# Mutating an antibody Fv against peanut conglutin

The target was conglutin from Arachis hypogaea: MRRERGRQGDSSSCERQVDRVNLKPCEQHIMQRIMGEQEQYDSYDIRSTRSSDQQQRCCDELNEMENTQRCMCEALQQIMENQCDRLQDRQMVQQFKRELMNLPQQCNFRAPQRCDLDVSGGRC

The starting Fv, numbered sequentially along each chain, was: VH: QVQLVQSGAEVKKPGASVKVSCKAFGYTFTVYLIHWVRQAPGQGLEWVGWINPKNGKTNYAQKFQGRVTMTRDTSISTAYMELSRLRSDDTAVYYCARDTIIPGILLIWGQGTMVTVSS VL: DIQMTQSPSSVSASVGDRVTIACRASESVRHSLNWYQQRPGKAPQLLIYAASDLASGVPSRFSGSGSGTDFTLTINSLQPEDFATYYCQQSHRGTSTFGGGTKLEIK

Folding the sequences together gives this model.
């Protein structure tokens, strides 16, 4: 019997794998880079005792998926969707997409070959 | 240093409208969303909606669609919430709150504005 | 609409006790679950965001856990200043819903 990827007797779908991991460190990491570059980040934003480690926390969470490399694009799409209401103009959207496509390499994964980040019907 | 300061208490009759203001201090007004949350006397918190001060986009809780309008004036760093066709069950303290680098997390709260609707 | 059910609605406890408060979402909110403390006559204050992260200045006796639909706030070794009302709030996909609140009273 041939085994089909993500079907029968296999690991859960990418949607389920992405749903199980905490993407908030990833969202925070990317937004801190974007807002820091534009000098918009202020001292009265959220600060955890681990805020300097948000990149590592993000990478650790992505690594908790059963097949992170296969499911990377769905994870990136979910991160984009979660920030959609904050991204107010084309410049911010482009910056966020650039940082998002760099994220796999920051976590020692290969960037997905094709990953459509135009989520939410292009509202971002 | 960072704070949200709201307009004073209002007393209104049923059928009227109320407009509450929320002035921001100590940060760049356009960077963060402004949410509105109300609390009827002795009751819990109820989300009304948010406005993005940079572009004016809004998102309202379904319960308030058609009765609430959120606006802002970036030149004076002020957000507004207007609620129309007031009913007695709109009596509540209305809070504005600013979010964070992660949307929807309400870090900075205004002092609240009591709106009383009575005949 | 995502509904948030918070339990119990009230709890009596003594200084030094450990208290847990539950919050359930009608559908998955992933990790977009935040906790607030509200003292009488005051605006709410953020305690925990992203299910388990403490806000700046919040004592370590507060902790949050859970993901998806089921969440818990735990307060270890209650202090006199902890007697307040606590709310969970989902912030998933650009909307928000608060739980009904849990009033923590001194026994």
């Amino acid at each position: 019997m041939r085994r089909e990827r993500g079907r029968q007797g296999d690991s859960s779908s990418c949607e389920r794998q992405v749903d199980r991991v905490n993407l908030k460190p990833c969202e925070q990491h990317i937004m801190q880079r974007i807002m820091g570059e534009q000098e918009q980040y202020d001292s009265y934003d959220i600060r955890s005792t681990r805020s300097s480690d948000q990149q590592q926390r993000c990478c650790d969470e992505l690594n908790e998926m059963e097949n992170t490399q296969r499911c990377m694009c769905e994870a990136l799409q979910q991160i984009m969707e979660n920030q959609c209401d904050r991204l107010q103009d084309r410049q911010m959207v482009q910056q966020f997409k650039r940082e998002l496509m760099n994220l796999p390499q920051q976590c020692n994964f290969r960037a997905p070959q094709r990953c459509d980040l135009d989520v939410s019907g292009g509202r971002c | 240093q960072v704070q949200l300061v709201q307009s004073g208490a209002e007393v209104k009759k049923p059928g009227a409208s109320v407009k509450v203001s929320c002035k921001a201090f100590g940060y760049t007004f356009t960077v963060y969303l402004i949410h509105w949350v109300r609390q009827a006397p002795g009751q819990g918190l109820e989300w009304v909606g948010w406005i993005n001060p940079k572009n004016g986009k809004t998102n309202y809780a379904q319960k308030f669609q058609g009765r609430v309008t959120m606006t802002r004036d970036t030149s004076i760093s002020t957000a507004y919430m207007e609620l129309s066709r007031l009913r007695s069950d709109d009596t509540a303290v209305y809070y504005c709150a600013r979010d964070t680098i992660i949307p929807g997390i309400l870090l900075i709260w205004g002092q609240g504005t009591m709106v009383t609707v009575s005949s | 609409d995502i509904q948030m059910t918070q339990s119990p609605s009230s709890v009596s406890a003594s200084v030094g006790d450990r208290v847990t408060i539950a919050c359930r979402a009608s559908e998955s909110v992933r990790h977009s679950l935040n906790w607030y403390q509200q003292r009488p006559g005051k605006a709410p204050q953020l305690l925990i965001y992203a299910a388990s992260d403490l806000a700046s200045g919040v004592p370590s006796r507060f902790s949050g856990s859970g993901s998806g639909t089921d969440f818990t706030l735990t307060i270890n070794s209650l202090q006199p200043e902890d007697f307040a009302t606590y709310y969970c709030q989902q912030s998933h996909r650009g909307t928000s819903t608060f739980g009904g609140g849990t009033k923590l009273e001194i026994k």

All structures and binding effects described here were computed, not measured.

## 1. Heavy-chain L33F

L33F left predicted affinity about the same, so the starting design remained the reference. In CDR-H1, leucine had only grazed target Asp85 and Arg86, whereas phenylalanine packed against them. Heavy-chain Val31 lost its packing, perhaps cancelling the gain.

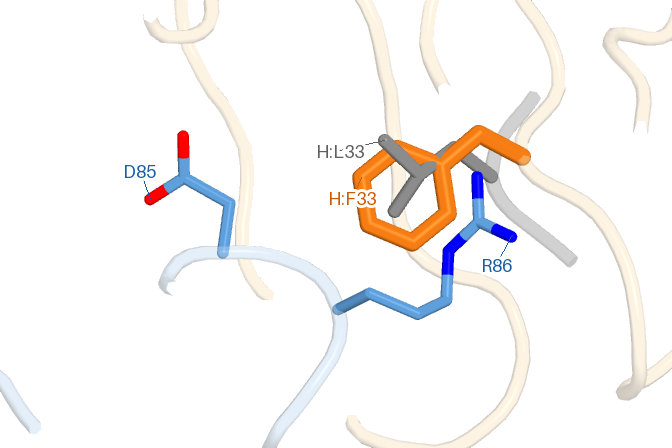
Heavy-chain L33F beside target Asp85 and Arg86, with the old side chain gray, the new one orange and target residues blue. Throughout, dashed lines are the polar contacts of just the one model drawn; the text counts only contacts that most of the models share.

## 2. Light-chain L54N

The L54N candidate came out level in the prediction and was set aside. This CDR-L2 leucine had no stable target contact. Asparagine reached target Thr49, but heavy-chain Leu107 lost target Ile46.

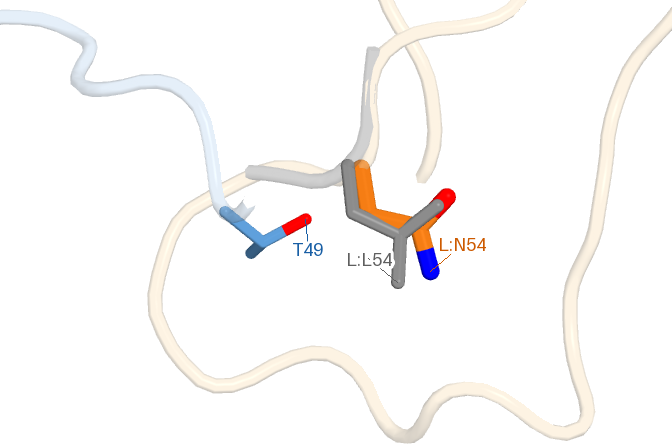
Light-chain L54N near target Thr49.

## 3. Heavy-chain T100E

Predicted affinity decreased sharply with T100E, which was dropped. Glutamate preserved this CDR-H3 threonine's packing on target Ile46 and backbone hydrogen bond to target Arg86. However, it brought a negative charge close to target Asp45, and repulsion probably outweighed its added hydrogen bond.

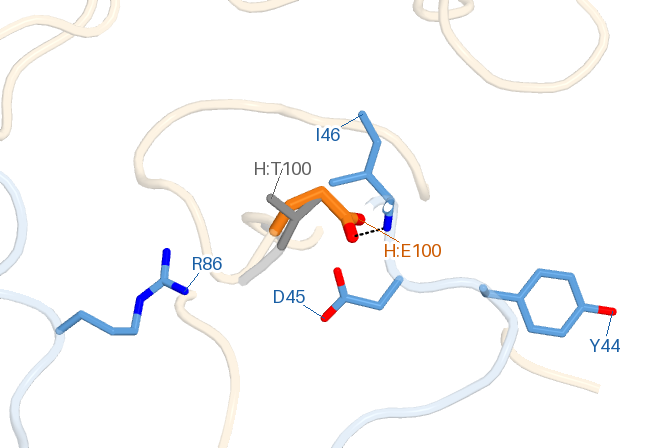
Heavy-chain T100E among target Tyr44, Asp45, Ile46 and Arg86.

## 4. Heavy-chain N55H

N55H made little difference to modelled binding and was not kept. In CDR-H2, asparagine had brushed target Gln88, and histidine likewise only skimmed target Leu87 and Gln88.

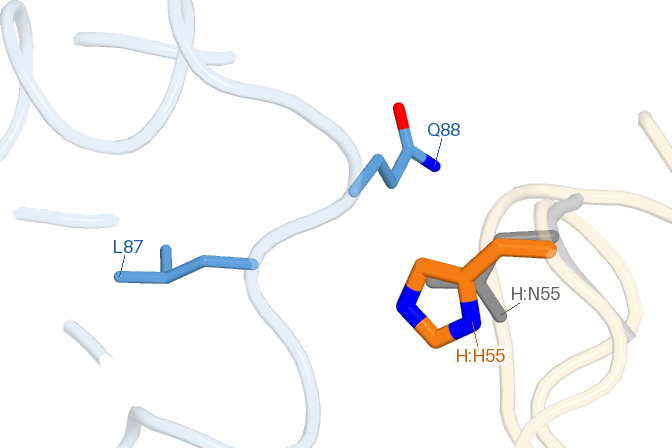
Heavy-chain N55H near target Leu87 and Gln88.

## 5. Light-chain Y49K

Y49K was expected to give a weaker binder and was discarded. The framework tyrosine had rested against target Ile46; lysine instead met target Tyr44 and formed a salt bridge with target Asp45. The charge pair apparently could not replace aromatic packing on a hydrophobic side chain.

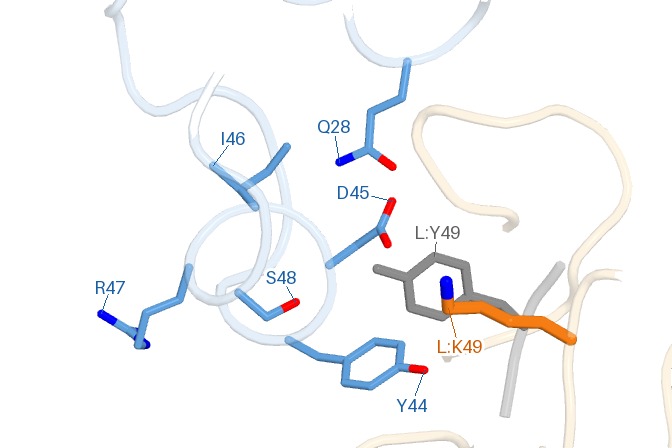
Light-chain Y49K with target Tyr44, Asp45 and Ile46.

## 6. Heavy-chain V31W

By the model, the V31W candidate was about as likely to bind as the reference, which stayed. In CDR-H1, valine had touched target Met35 and Gln40, while tryptophan spread along target Glu39 to Asp42. Covering this largely polar stretch brought no evident benefit.

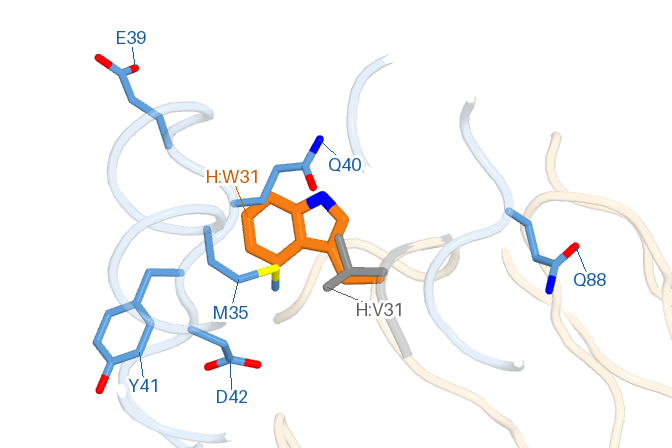
Heavy-chain V31W with target Met35 and Glu39 to Asp42.

## 7. Heavy-chain P103K

P103K came out ahead in the prediction, and this candidate became the reference. The CDR-H3 proline had packed against target Gln83 and Arg86. Lysine retained the Arg86 contact and added a salt bridge with target Asp85. Either the charge or release from proline's rigid backbone could have helped; this comparison alone could not separate them.

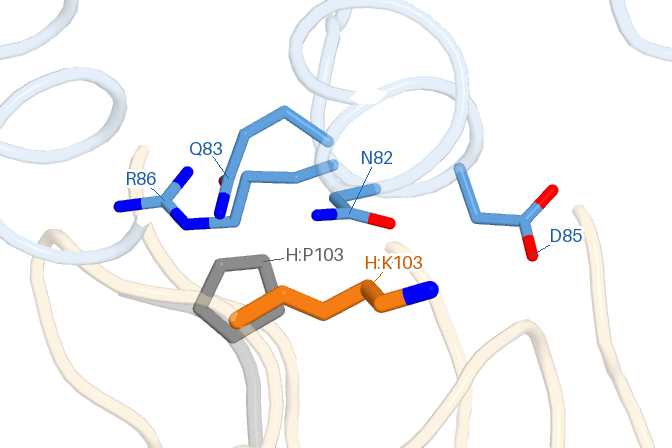
Heavy-chain P103K with target Gln83, Asp85 and Arg86.

## 8. Heavy-chain L33F

On the new reference, L33F decreased predicted affinity and was rejected. Phenylalanine turned a glancing contact with target Asp85 into packing, but heavy-chain Trp50 and Lys57 lost their hold on that residue. The ring may have displaced more useful partners.

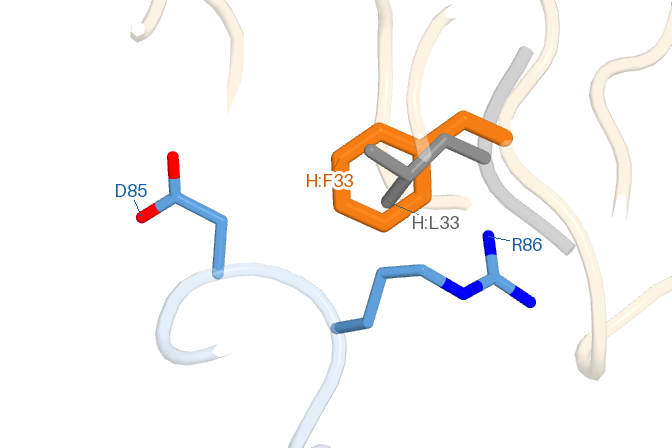
Heavy-chain L33F beside target Asp85 and Arg86.

## 9. Heavy-chain I102Y

I102Y fell far behind in the prediction and went no further. The CDR-H3 isoleucine had nestled among target Lys24, Gln28 and Ile46. Tyrosine may have been too bulky, but the complex could not be modelled reliably, leaving its contacts unknown.

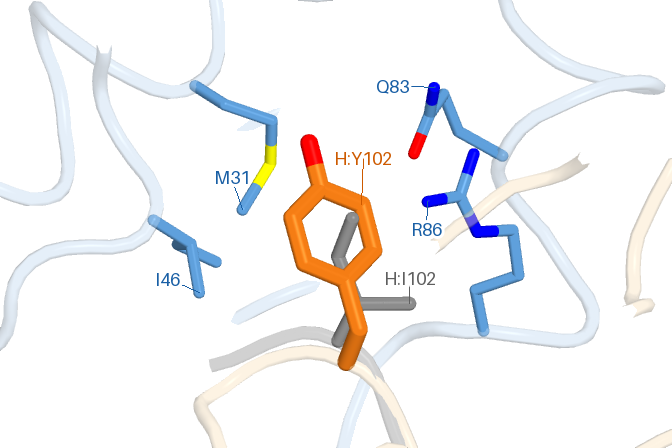
Heavy-chain I102Y with target Met31, Ile46, Gln83 and Arg86, the old binder overlaid on the new pose.

## 10. Heavy-chain L107K

Predicted affinity held steady with L107K, so the reference stood. In CDR-H3, leucine had lain against target Asp45. Lysine merely grazed target Tyr44 and Asp45, forming no salt bridge despite the nearby opposite charge.

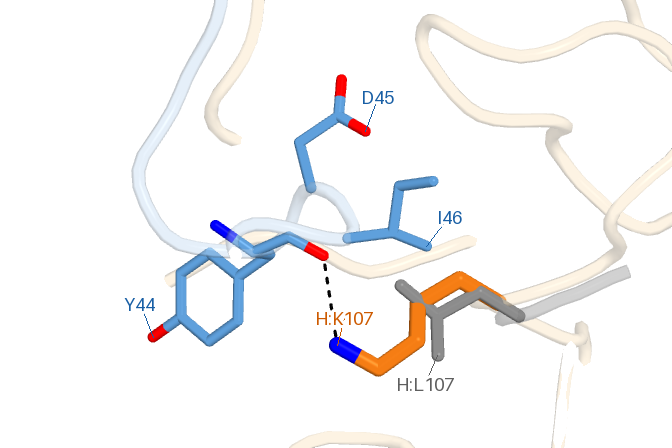
Heavy-chain L107K near target Tyr44, Asp45 and Ile46.

## 11. Heavy-chain K103D

K103D roughly tied with the reference in the prediction, and lysine stayed. Aspartate gave up the salt bridge with target Asp85 and the packing on target Arg86, and placed a like charge near Asp85. Tolerance of this reversal suggested that P103K had helped more by removing proline than by adding positive charge.

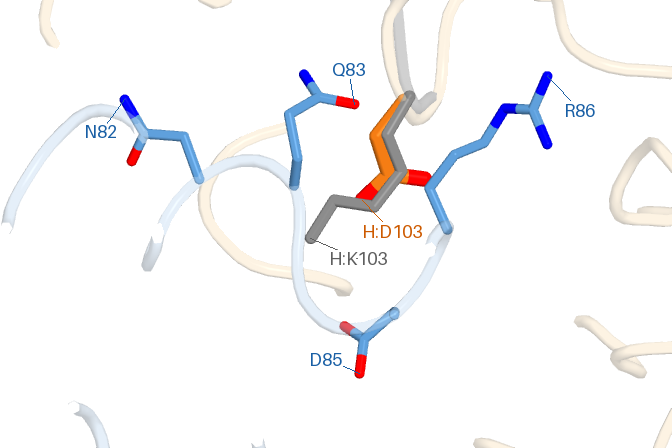
Heavy-chain K103D with target Asp85 and Arg86.

## 12. Light-chain A50Y

The A50Y candidate was expected to be neither a stronger nor a weaker binder and was not retained. In CDR-L2, tyrosine kept alanine's contact with target Lys24, reached target Ile46 and hydrogen-bonded to target Gln28. The contacts did not explain why these additions brought no gain.

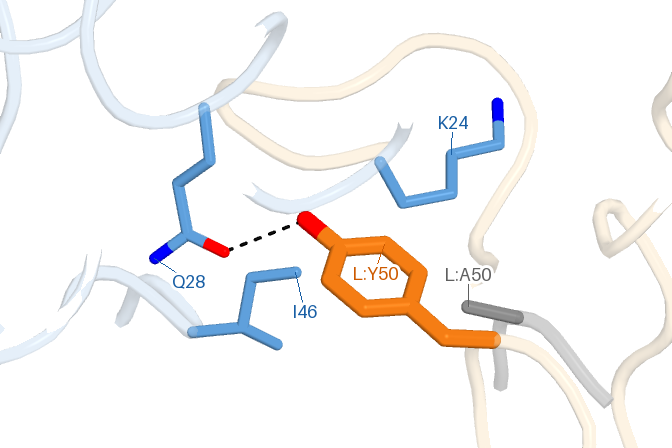
Light-chain A50Y among target Lys24, Gln28 and Ile46.

## 13. Light-chain Y49W

Y49W increased predicted affinity slightly and was carried forward. Tryptophan preserved tyrosine's packing against target Ile46 and extended to target Ser48. Together with the lysine result, this suggested that a broad aromatic face suited the position.

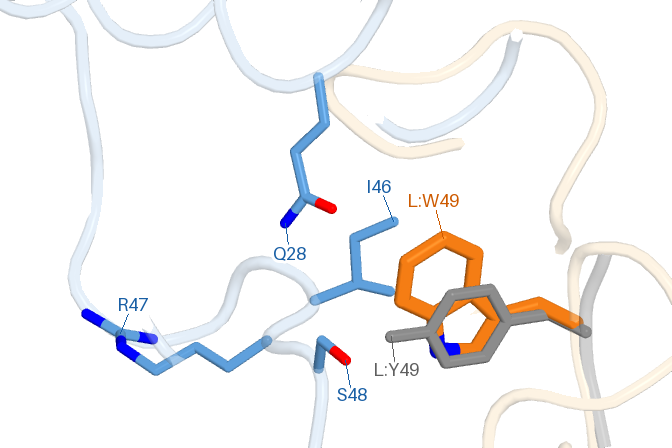
Light-chain Y49W with target Ile46 and Ser48.

## 14. Heavy-chain L33F

With heavy-chain Lys103 and light-chain Trp49 in place, L33F came out ahead in the prediction and joined the reference. Leucine had scarcely reached target Asp85 and Gln88. Phenylalanine packed against target Arg86 and Gln88, while heavy-chain Asn52 and Asn55 gained hydrogen bonds to the Gln88 backbone.

The same mutation had earlier been neutral, then unfavorable. Its value seemed to depend on whether the surrounding interface let the ring engage target Gln88.

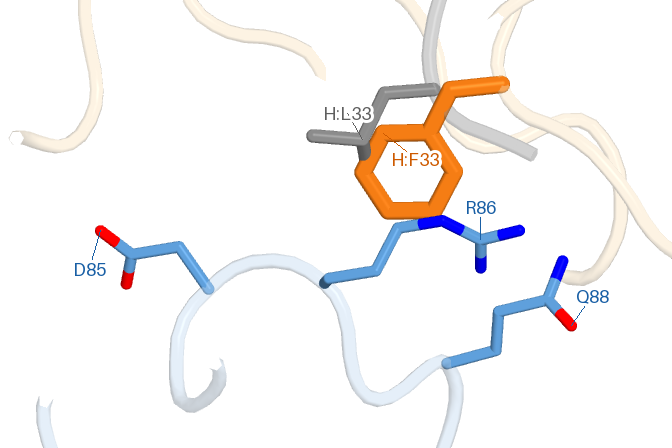
Heavy-chain L33F beside target Asp85, Arg86 and Gln88.

## 15. Heavy-chain I102L

Modelled binding hardly moved with I102L, and isoleucine was retained. Both isomers packed against target Glu27, Gln28 and Ile46. Given the tyrosine result, aliphatic character and size appeared to matter more than branching.

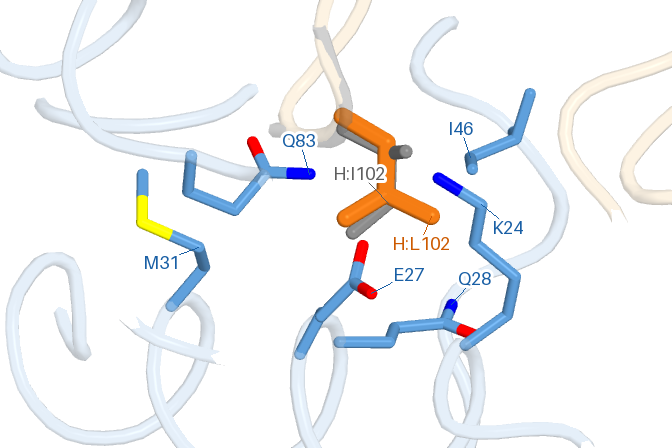
Heavy-chain I102L among target Glu27, Gln28 and Ile46.

## 16. Heavy-chain K103P

The reversion K103P made the candidate less likely to bind, by the model, so lysine remained. Proline packed against target Gln83 and Arg86 but lost lysine's hydrogen bond to target Asn82 and its backbone hydrogen bond to target Gln83. Unlike lysine and aspartate, proline lacks a backbone NH and restricts loop shape, which could explain the pattern here.

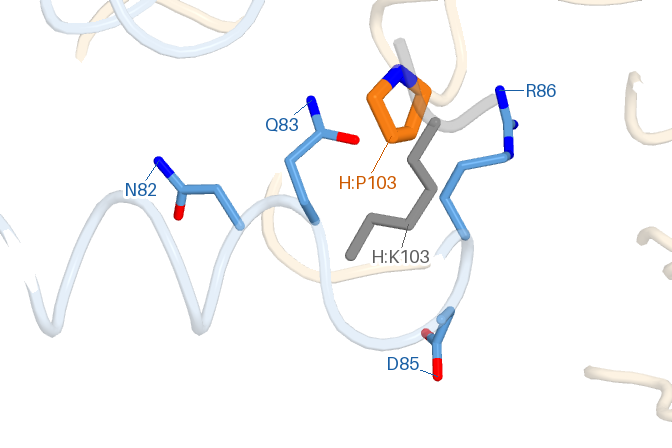
Heavy-chain K103P with target Asn82, Gln83 and Arg86.

## 17. Heavy-chain Y32R

Y32R was expected to give a much weaker binder and was dropped. The CDR-H1 tyrosine had packed against and hydrogen-bonded to target Asp45. Arginine formed salt bridges with target Glu39, Asp42 and Asp45, but approached the positive target Arg86. Repulsion, along with heavy-chain Phe33 and Asn52 losing contacts with target Gln88, probably outweighed those bridges.

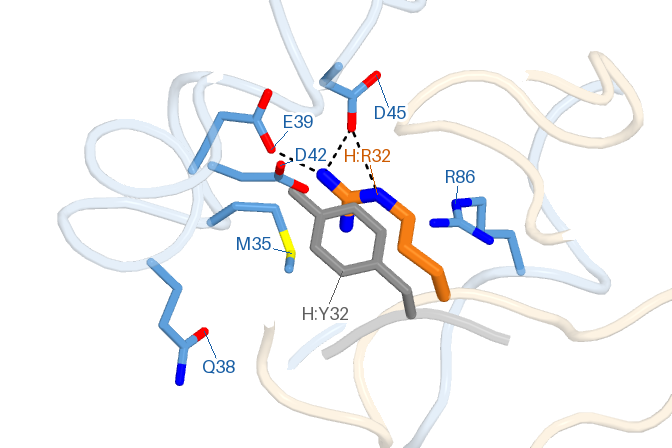
Heavy-chain Y32R among target Glu39, Asp42, Asp45 and Arg86.

## 18. Heavy-chain K54N

Predicted affinity decreased with K54N, leaving the reference unchanged. In CDR-H2, asparagine still packed against target Gln88 and added a hydrogen bond to it, but lysine's salt bridge with target Asp89 disappeared. That pair may have anchored the loop, since heavy-chain Asn52 also lost hydrogen bonds.

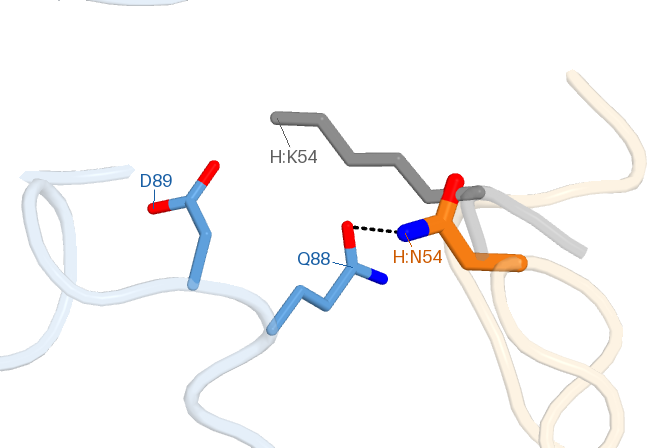
Heavy-chain K54N beside target Gln88 and Asp89.

## The resulting design

The best design was candidate 14, combining heavy-chain L33F and P103K with light-chain Y49W. It came out far ahead of the start in the prediction, with a confidently modelled interface.

Its sequence was: VH: QVQLVQSGAEVKKPGASVKVSCKAFGYTFTVYFIHWVRQAPGQGLEWVGWINPKNGKTNYAQKFQGRVTMTRDTSISTAYMELSRLRSDDTAVYYCARDTIIKGILLIWGQGTMVTVSS VL: DIQMTQSPSSVSASVGDRVTIACRASESVRHSLNWYQQRPGKAPQLLIWAASDLASGVPSRFSGSGSGTDFTLTINSLQPEDFATYYCQQSHRGTSTFGGGTKLEIK

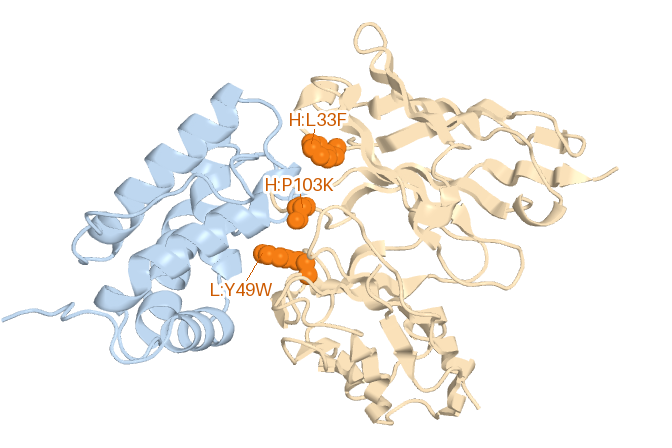
The final complex, with conglutin pale blue, the Fv pale orange and side chains that differ from the start as orange spheres.

## What conglutin wants from a binder

The predictions favored a binder that engaged both target Tyr44 to Ile46 and target Asn82 to Asp89, with CDR-H3 spanning them and heavy-chain Ile101 resting on the target helix bearing Met31 and Met35. Light-chain Arg30 and Asp53 added salt bridges with target Asp19 and Arg57, though their importance went untested.

Around target Ile46, the preference was for hydrophobic packing: isoleucine or leucine at heavy-chain 102, and an aromatic residue at light-chain 49, with tryptophan slightly ahead. Near target Asp45 and Arg86, the neutral heavy-chain Tyr32 and Thr100 fared far better than the charged replacements tried.

Along the other stretch, the model favored lysine at heavy-chain 54, facing target Asp89, and lysine at heavy-chain 103, where aspartate did about as well. Phenylalanine at heavy-chain 33 helped only once the other retained mutations were present.

The predictions argued against proline at heavy-chain 103, tyrosine at heavy-chain 102, lysine at light-chain 49, glutamate at heavy-chain 100 and arginine at heavy-chain 32. Extra contacts alone, even salt bridges, often failed to raise predicted affinity, particularly when established ones were lost in exchange.